Scientist: The target is a single-stranded DNA-binding protein from a Saprospiraceae bacterium, and the binder is a nanobody.

Target sequence: MKNLVNRVQLIGHLGKDAEAIDVGNGKRLAKVTLATNNTYYGKDGNKIENTDWHNLVAWGKTAELMTSLGTKGSKMAVSGKISTRHYEDKEGVKKYITEIIVDEFMMVGEKIQKPF

Starting nanobody: QVQLQESGGGLVQAGGSLRLSCAASGSISPNRIMGWYRQAPGKEREFVAGITYSGLPLYADSVKGRFTISRDNAKNTVYLQMNSLKPEDTAVYYCAVTNLRVTSDDYTLLPPEAYWGQGTQVTVSS

Backbone model:
């Protein structure tokens, strides 16, 4: 293990197509949401599903490939770090956003897909 | 289930051009790379070029600037335009489906999945 201070690994499904964003100065990033599902059973044996949503951000070559491979509903395995930043909105209110800065990813699942 | 069929190989003089085609019979997931590998006599099979469903091309260094990969999603077909051919390009060219492991500044091709074409011979004479 190279880094235990800040490391995240997730496998989930993209909530939308990954989007490339030009932020100026020749820099490119990609943004997309990733859903991870947890399923457990309550006391009555009923199925309970919980979905957590994660904001993925990628830069450079990783962003280029993520944008090209990452379509809505695709299953993706990611590794990266959590970054929480803040900004002020136009009313001056402090807002927080938590993102996963992706340093590695791979598309997962069948190489032959049926339409949904 | 998915079958890949290459075509377009042949004999050409150095400096010439060929265009290879790979037609897939079946649906290949948009999250996979379709691409080309080649094997010269006495050598290991090596990656040449690949393309994502959305059209992002990937090239081996030995062919950058000379080869152009493209795809037609309506025809489920991938093309390799080979220009400025050299005798060193002589090989059997195979179409394959593969995946990537993407890191911050690079990517690693995973071993091609089970779907390979039969190959098409390209011979470049001096």
């Amino acid at each position: 293990m190279k880094n235990l201070v800040n490391r995240v690994q997730l496998i989930g499904h993209l909530g939308k197509d990954a989007e490339a964003i030009d932020v100026g100065n020749g820099k490119r990033l990609a943004k997309v949401t990733l859903a991870t599902n947890n399923t457990y059973y309550g006391k009555d044996g009923n199925k309970i599903e919980n979905t957590d949503w994660h904001n993925l951000v990628a830069w450079g070559k990783t962003a280029e490939l993520m944008t090209s491979l990452g379509t809505k509903g695709s299953k993706m395995a990611v590794s990266g770090k959590i970054s929480t930043r803040h900004y002020e909105d136009k009313e001056g209110v402090k807002k927080y956003i938590t993102e996963i800065i992706v340093d590695e990813f791979m598309m997962v699942g069948e190489k032959i897909q049926k339409p949904f | 289930q998915v079958q890949l069929q290459e075509s377009g190989g042949g004999l050409v003089q150095a400096g010439g051009s060929l265009r290879l085609s790979c037609a897939a019979s079946g649906s290949i997931s948009p999250n996979r790379i379709m691409g080309w590998y080649r094997q010269a006599p006495g050598k290991e099979r090596e990656f040449v070029a690949g393309i994502t469903y959305s059209g992002l091309p990937l090239y081996a260094d030995s062919v950058k600037g000379r080869f152009t990969i493209s795809r037609d999603n309506a025809k489920n077909t991938v093309y390799l335009q080979m220009n400025s051919l050299k005798p060193e390009d002589t090989a059997v060219y195979y179409c394959a489906v593969t995946n990537l492991r993407v890191t911050s500044d690079d990517y690693t091709l995973l071993p091609p999945e089970a779907y390979w074409g039969q190959g098409t011979q390209v011979t470049v004479s001096s």

Where is the site?

Colleague: It spans the target's helix from K61 to L69, its strand from D103 to M107, and the tail that follows. The nanobody's CDR2 loop meets the helix, CDR3 runs along the strand, and CDR1 reaches the tail. All structures and binding changes here are computational predictions, not observations.

Scientist: What does N31F/I33V in CDR1 do?

Colleague: Computed binding stays about level, so the starting design stands. F31 lies against target M107, V108 and G109 but lacks asparagine's hydrogen bond to the V108 backbone. V33 loses a faint contact with target L69, and neighboring contacts with the tail rearrange.

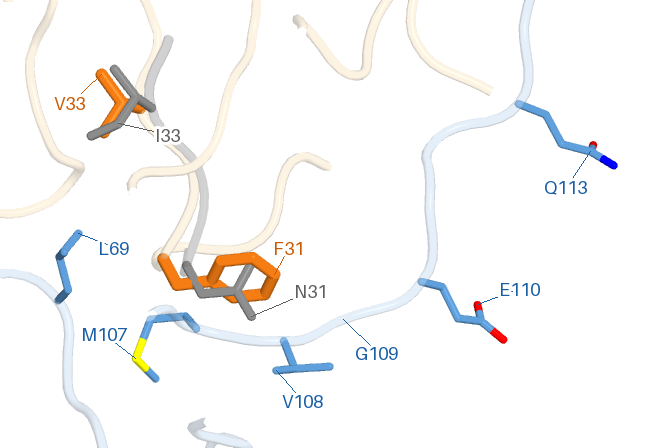
N31F/I33V near target L69 and M107 to E110, with old side chains gray, new ones orange and target residues blue. Only one of the repeated predictions is pictured each time, with dashes for its possible hydrogen bonds; the text counts only contacts that most of the models share.

Scientist: And R101K/Y115Q in CDR3?

Colleague: Predicted binding hardly changes, and neither mutation is kept. Lysine preserves the salt bridge to target E104, while Q115 gives up tyrosine's contacts with target K111 and I112, suggesting those are dispensable.

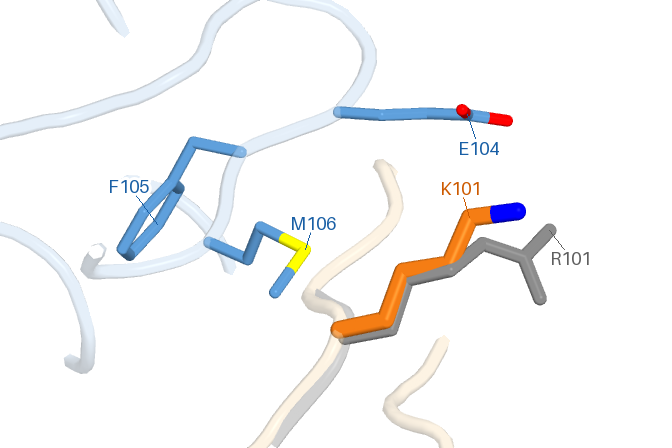
R101K beside target E104, F105 and M106.

Scientist: What about S29N/D105G, in CDR1 and CDR3?

Colleague: Computed binding goes up, making this the best design so far. Binder position 29 trades its contacts with target K111 for a hydrogen bond to the E110 backbone. D105 had no stable partner, whereas G105 takes over binder T103's backbone bond to target T62. Either mutation could be responsible.

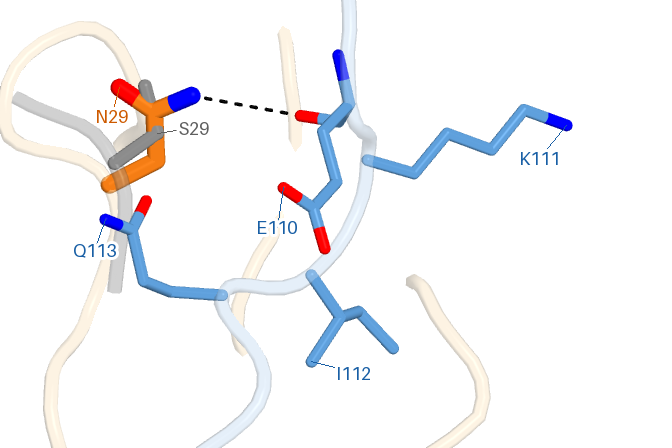
S29N beside target E110 to Q113.

Scientist: How does L100D/Y107I in CDR3 fare on that background?

Colleague: It is expected to hurt greatly and is dropped. Binder L100 grazed a hydrophobic patch including target L69, F105 and M106, and Y107 rested on target L65. The mutant cannot be placed reliably, though burying a charge in that patch is plausibly costly.

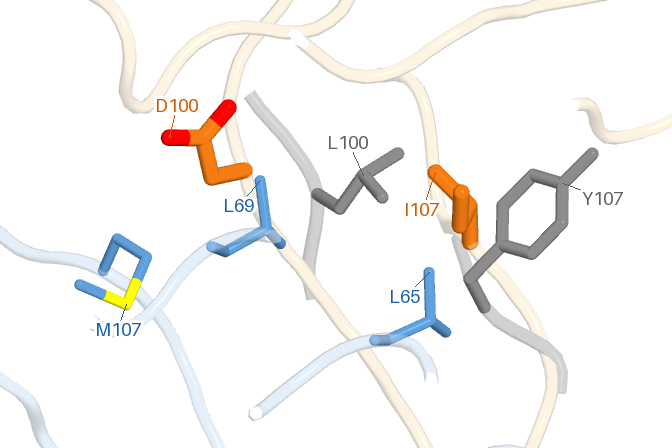
L100D/Y107I with target L65, L69 and M107.

Scientist: And T103R/S104G in the same loop?

Colleague: This pair is predicted to improve binding and carries forward. R103 keeps threonine's contact with target E104 and adds a salt bridge, while G104 retains the backbone bond to target D103. Charge pairing or glycine's flexibility might contribute, but neither is isolated.

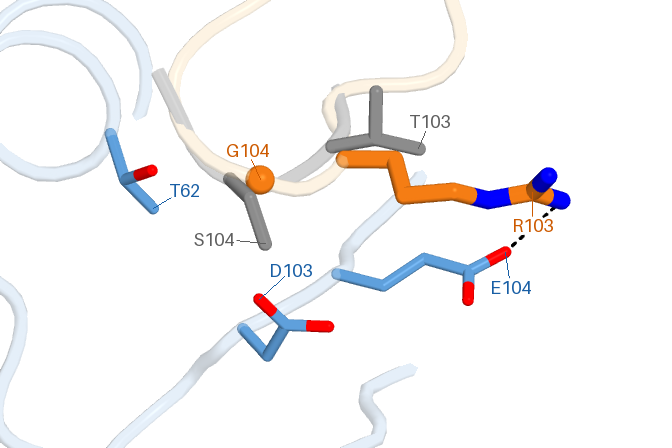
T103R/S104G with target T62, D103 and E104.

Scientist: What happens with L56Q/L100N, in CDR2 and CDR3?

Colleague: Computed binding falls far below the best design so far. Binder L56 lay against target E64, L65 and S68, with L100 skimming the hydrophobic patch. The mutant's position is uncertain, but polar amides may suit these surfaces less than leucines do.

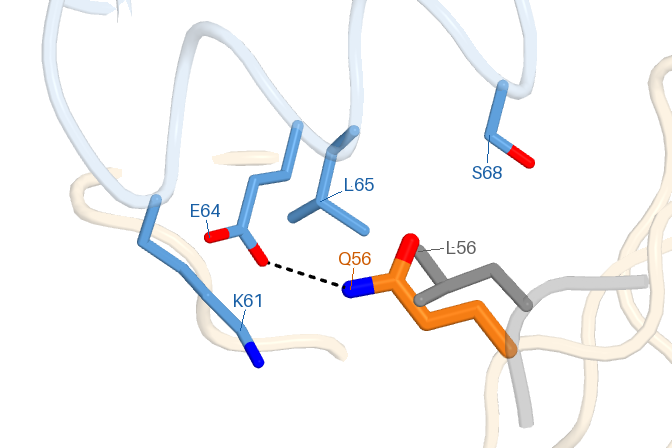
L56Q beside target K61, E64, L65 and S68.

Scientist: And L100R/G104E in CDR3?

Colleague: That mutant is much less likely to bind, by the model. Without a dependable structure, the fate of G104's backbone bond to target D103 is unknown. Every polar replacement of binder L100 has accompanied a large drop, suggesting a hydrophobic requirement, although each came with another mutation.

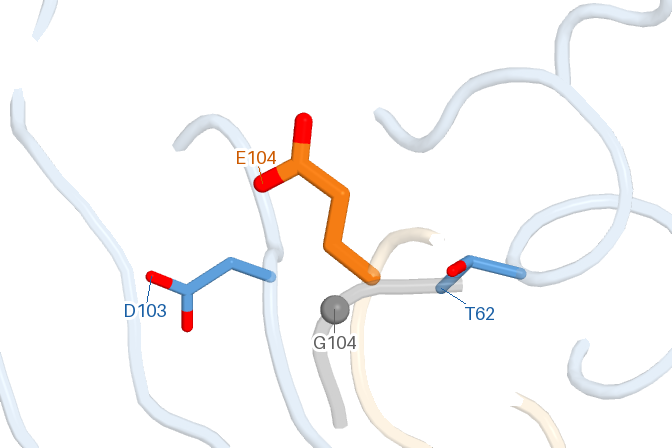
G104E near target T62 and D103.

Scientist: What does I28Y/P30Q do in CDR1?

Colleague: It makes little predicted difference and is left behind. I28 only brushed target K111 and I112, P30 had no lasting contact, and neither replacement finds one. Binder Y107 also slips off target L65.

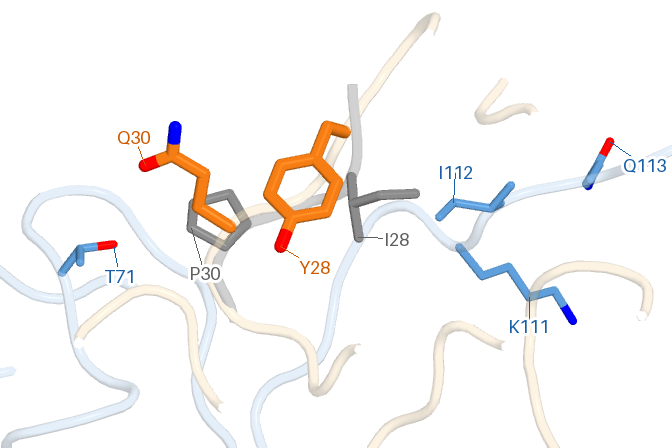
I28Y/P30Q with target T71 and K111 to Q113.

Scientist: How about N99I alone, in CDR3?

Colleague: It is predicted to impair binding, so N99 stays. Asparagine hydrogen-bonds to the backbone of target M107, which isoleucine merely grazes. Its side chain cannot form that bond, probably explaining the loss.

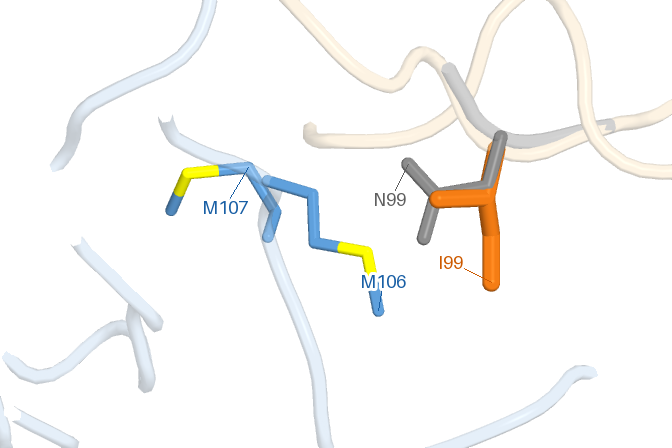
N99I beside target M106 and M107.

Scientist: And R32T/G105T, in CDR1 and CDR3?

Colleague: Computed binding goes down sharply. R32 bonded to the target's G109 backbone and leaned on K111, whereas the shorter T32 just brushes target L69. T105 grazes target K61, and the bond to target T62 passes from binder position 105 to G104. Losing arginine's reach may matter, but the mutations aren't separated.

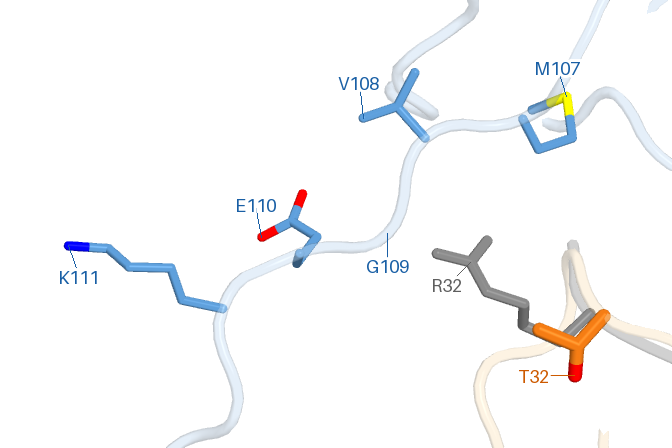
R32T beside target M107 to K111.

Scientist: What about R103Y/Y115D in CDR3?

Colleague: It is expected to hurt badly. Y103 still touches target E104 without the salt bridge, and D115 loses tyrosine's contacts with target K111 and I112. Binder R32 and N99 also lose their bonds to the target backbone, though N29 gains one. Since the Y115Q mutant was tolerated, this wider disruption may matter more than the missing ring.

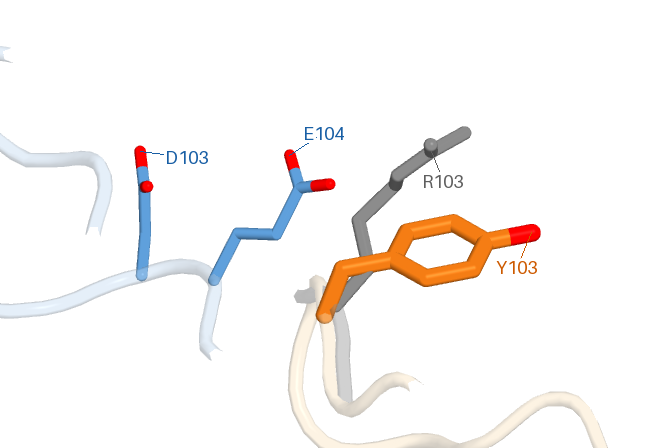
R103Y beside target D103 and E104.

Scientist: And R32L/V102H, in CDR1 and CDR3?

Colleague: Binding becomes far less likely, by the model. V102 nestled among target T62, L65 and F105, pairing backbones with F105. Histidine may be too large and polar there, and leucine cannot reproduce R32's bond to target G109. Both are inferences, since no trustworthy arrangement emerges.

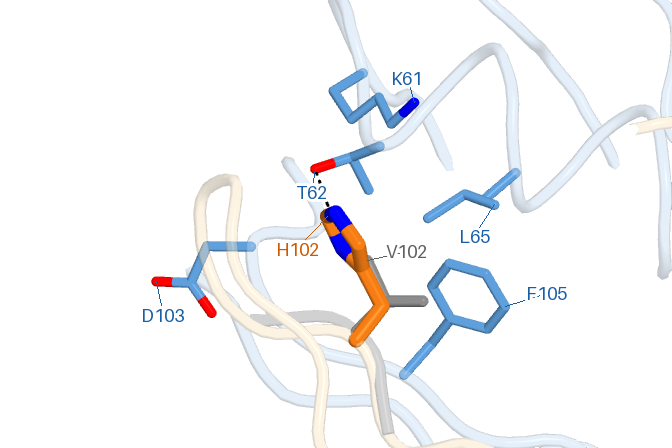
V102H among target K61, T62, L65, D103 and F105.

Scientist: What does P30L do in CDR1?

Colleague: It is expected to help and joins the best design so far. Where proline had no stable contact, L30 rests against target Q113 and pairs backbones with K111. Binder I28 and N29 gain bonds to the backbone of target Q113 and K111, respectively. Replacing proline frees a backbone NH, but the P30Q mutant had that too, so leucine itself or keeping I28 probably matters.

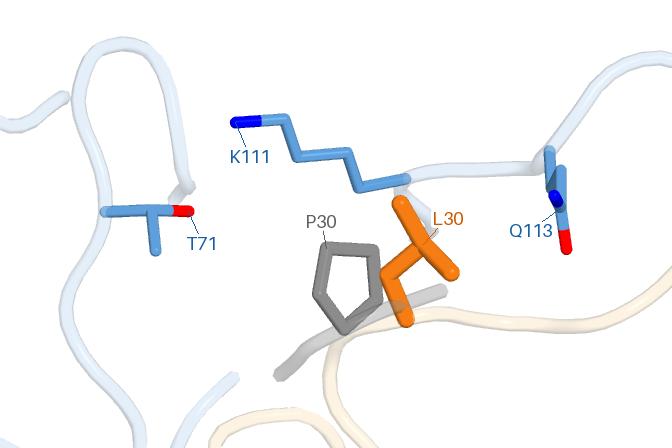
P30L with target T71, K111 and Q113.

Scientist: And L56K in CDR2?

Colleague: Computed binding goes down. Lysine forms a salt bridge with target E64 and still touches L65 and S68. Apparently that doesn't make up for leucine's hydrophobic cover of the helix.

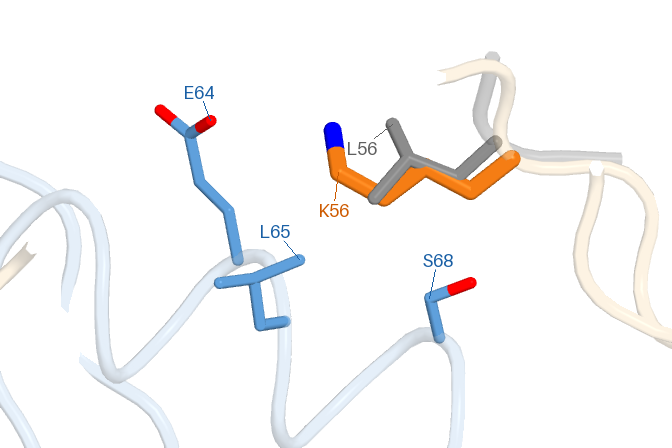
L56K against target E64, L65 and S68.

Scientist: How does Y53R/L58A fare, also in CDR2?

Colleague: It is predicted to impair binding severely. Position 53 exchanges a light touch on target Q113 for one on T71, and position 58 loses its slight contact with target L65. Binder residues 28 to 30 lose their bonds to the tail, and R103 approaches the similarly charged target K2. The original residues may support the interface indirectly.

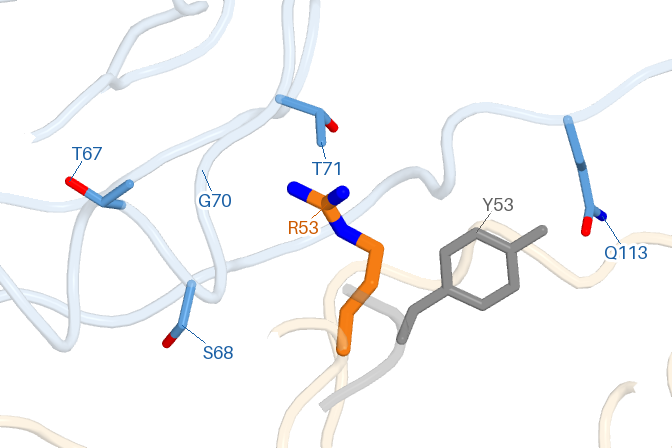
Y53R near target S68, T71 and Q113.

Scientist: What about G104Y in CDR3?

Colleague: Computed binding is essentially unchanged, so glycine stays. Tyrosine keeps the backbone bond to target D103, contacts K2, D103 and E104, and hydrogen-bonds to E104. The contacts don't explain why no gain follows.

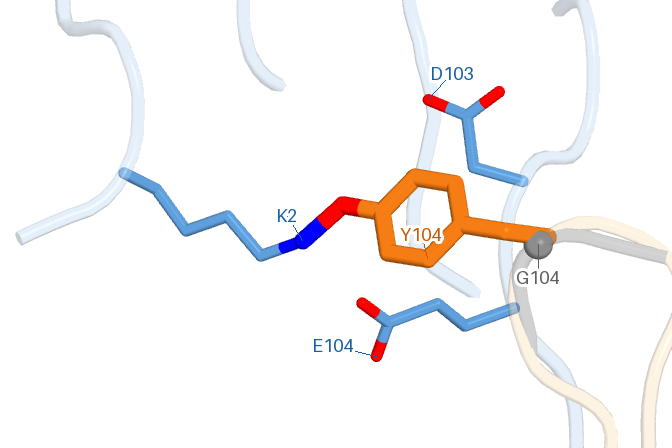
G104Y with target K2, D103 and E104.

Scientist: And R103H next door?

Colleague: It is expected neither to help nor to hurt, and arginine remains. Histidine still touches target E104, but the salt bridge disappears, as does binder G105's bond to target T62. That salt bridge therefore seems unnecessary.

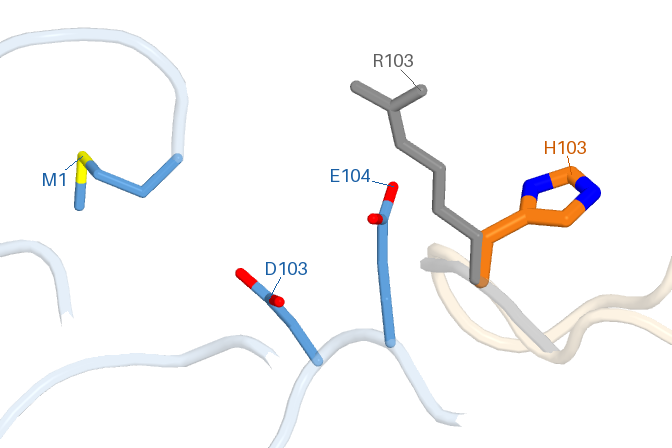
R103H with target M1, D103 and E104.

Scientist: Which design is best overall?

Colleague: The one carrying S29N/P30L/T103R/S104G/D105G. Its computed binding is far above the starting design's, with moderate confidence in the predicted interface.

Final nanobody: QVQLQESGGGLVQAGGSLRLSCAASGSINLNRIMGWYRQAPGKEREFVAGITYSGLPLYADSVKGRFTISRDNAKNTVYLQMNSLKPEDTAVYYCAVTNLRVRGGDYTLLPPEAYWGQGTQVTVSS

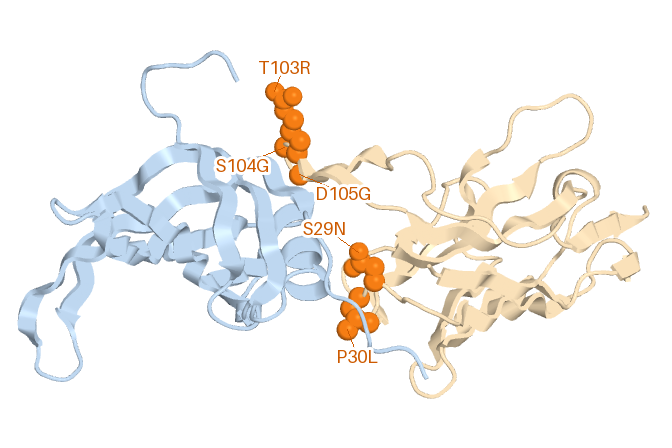
The whole final complex, with the target pale blue, the binder pale orange and side chains differing from the start as orange spheres.

Scientist: So what does this target want from a binder?

Colleague: The predictions favor hydrogen bonds along the target's strand and tail. Binder positions 102 and 104 pair backbones with target F105 and D103, while I28 and L30 do so with target Q113 and K111. Binder N99 and probably R32 need side chains that can bond to the backbone of target M107 and G109.

At the helix, they favor moderately sized hydrophobic residues at binder position 56 and, judging from paired mutations, 100 and 102. Binder T52 and S54 hydrogen-bond to target S68 but were never varied. Positions 101, 103 and 104 tolerate some substitution. Avoid polar or charged residues at the hydrophobic contacts, be cautious about changing binder Y53 and L58 together, and don't assume that an extra salt bridge or more contact raises predicted binding.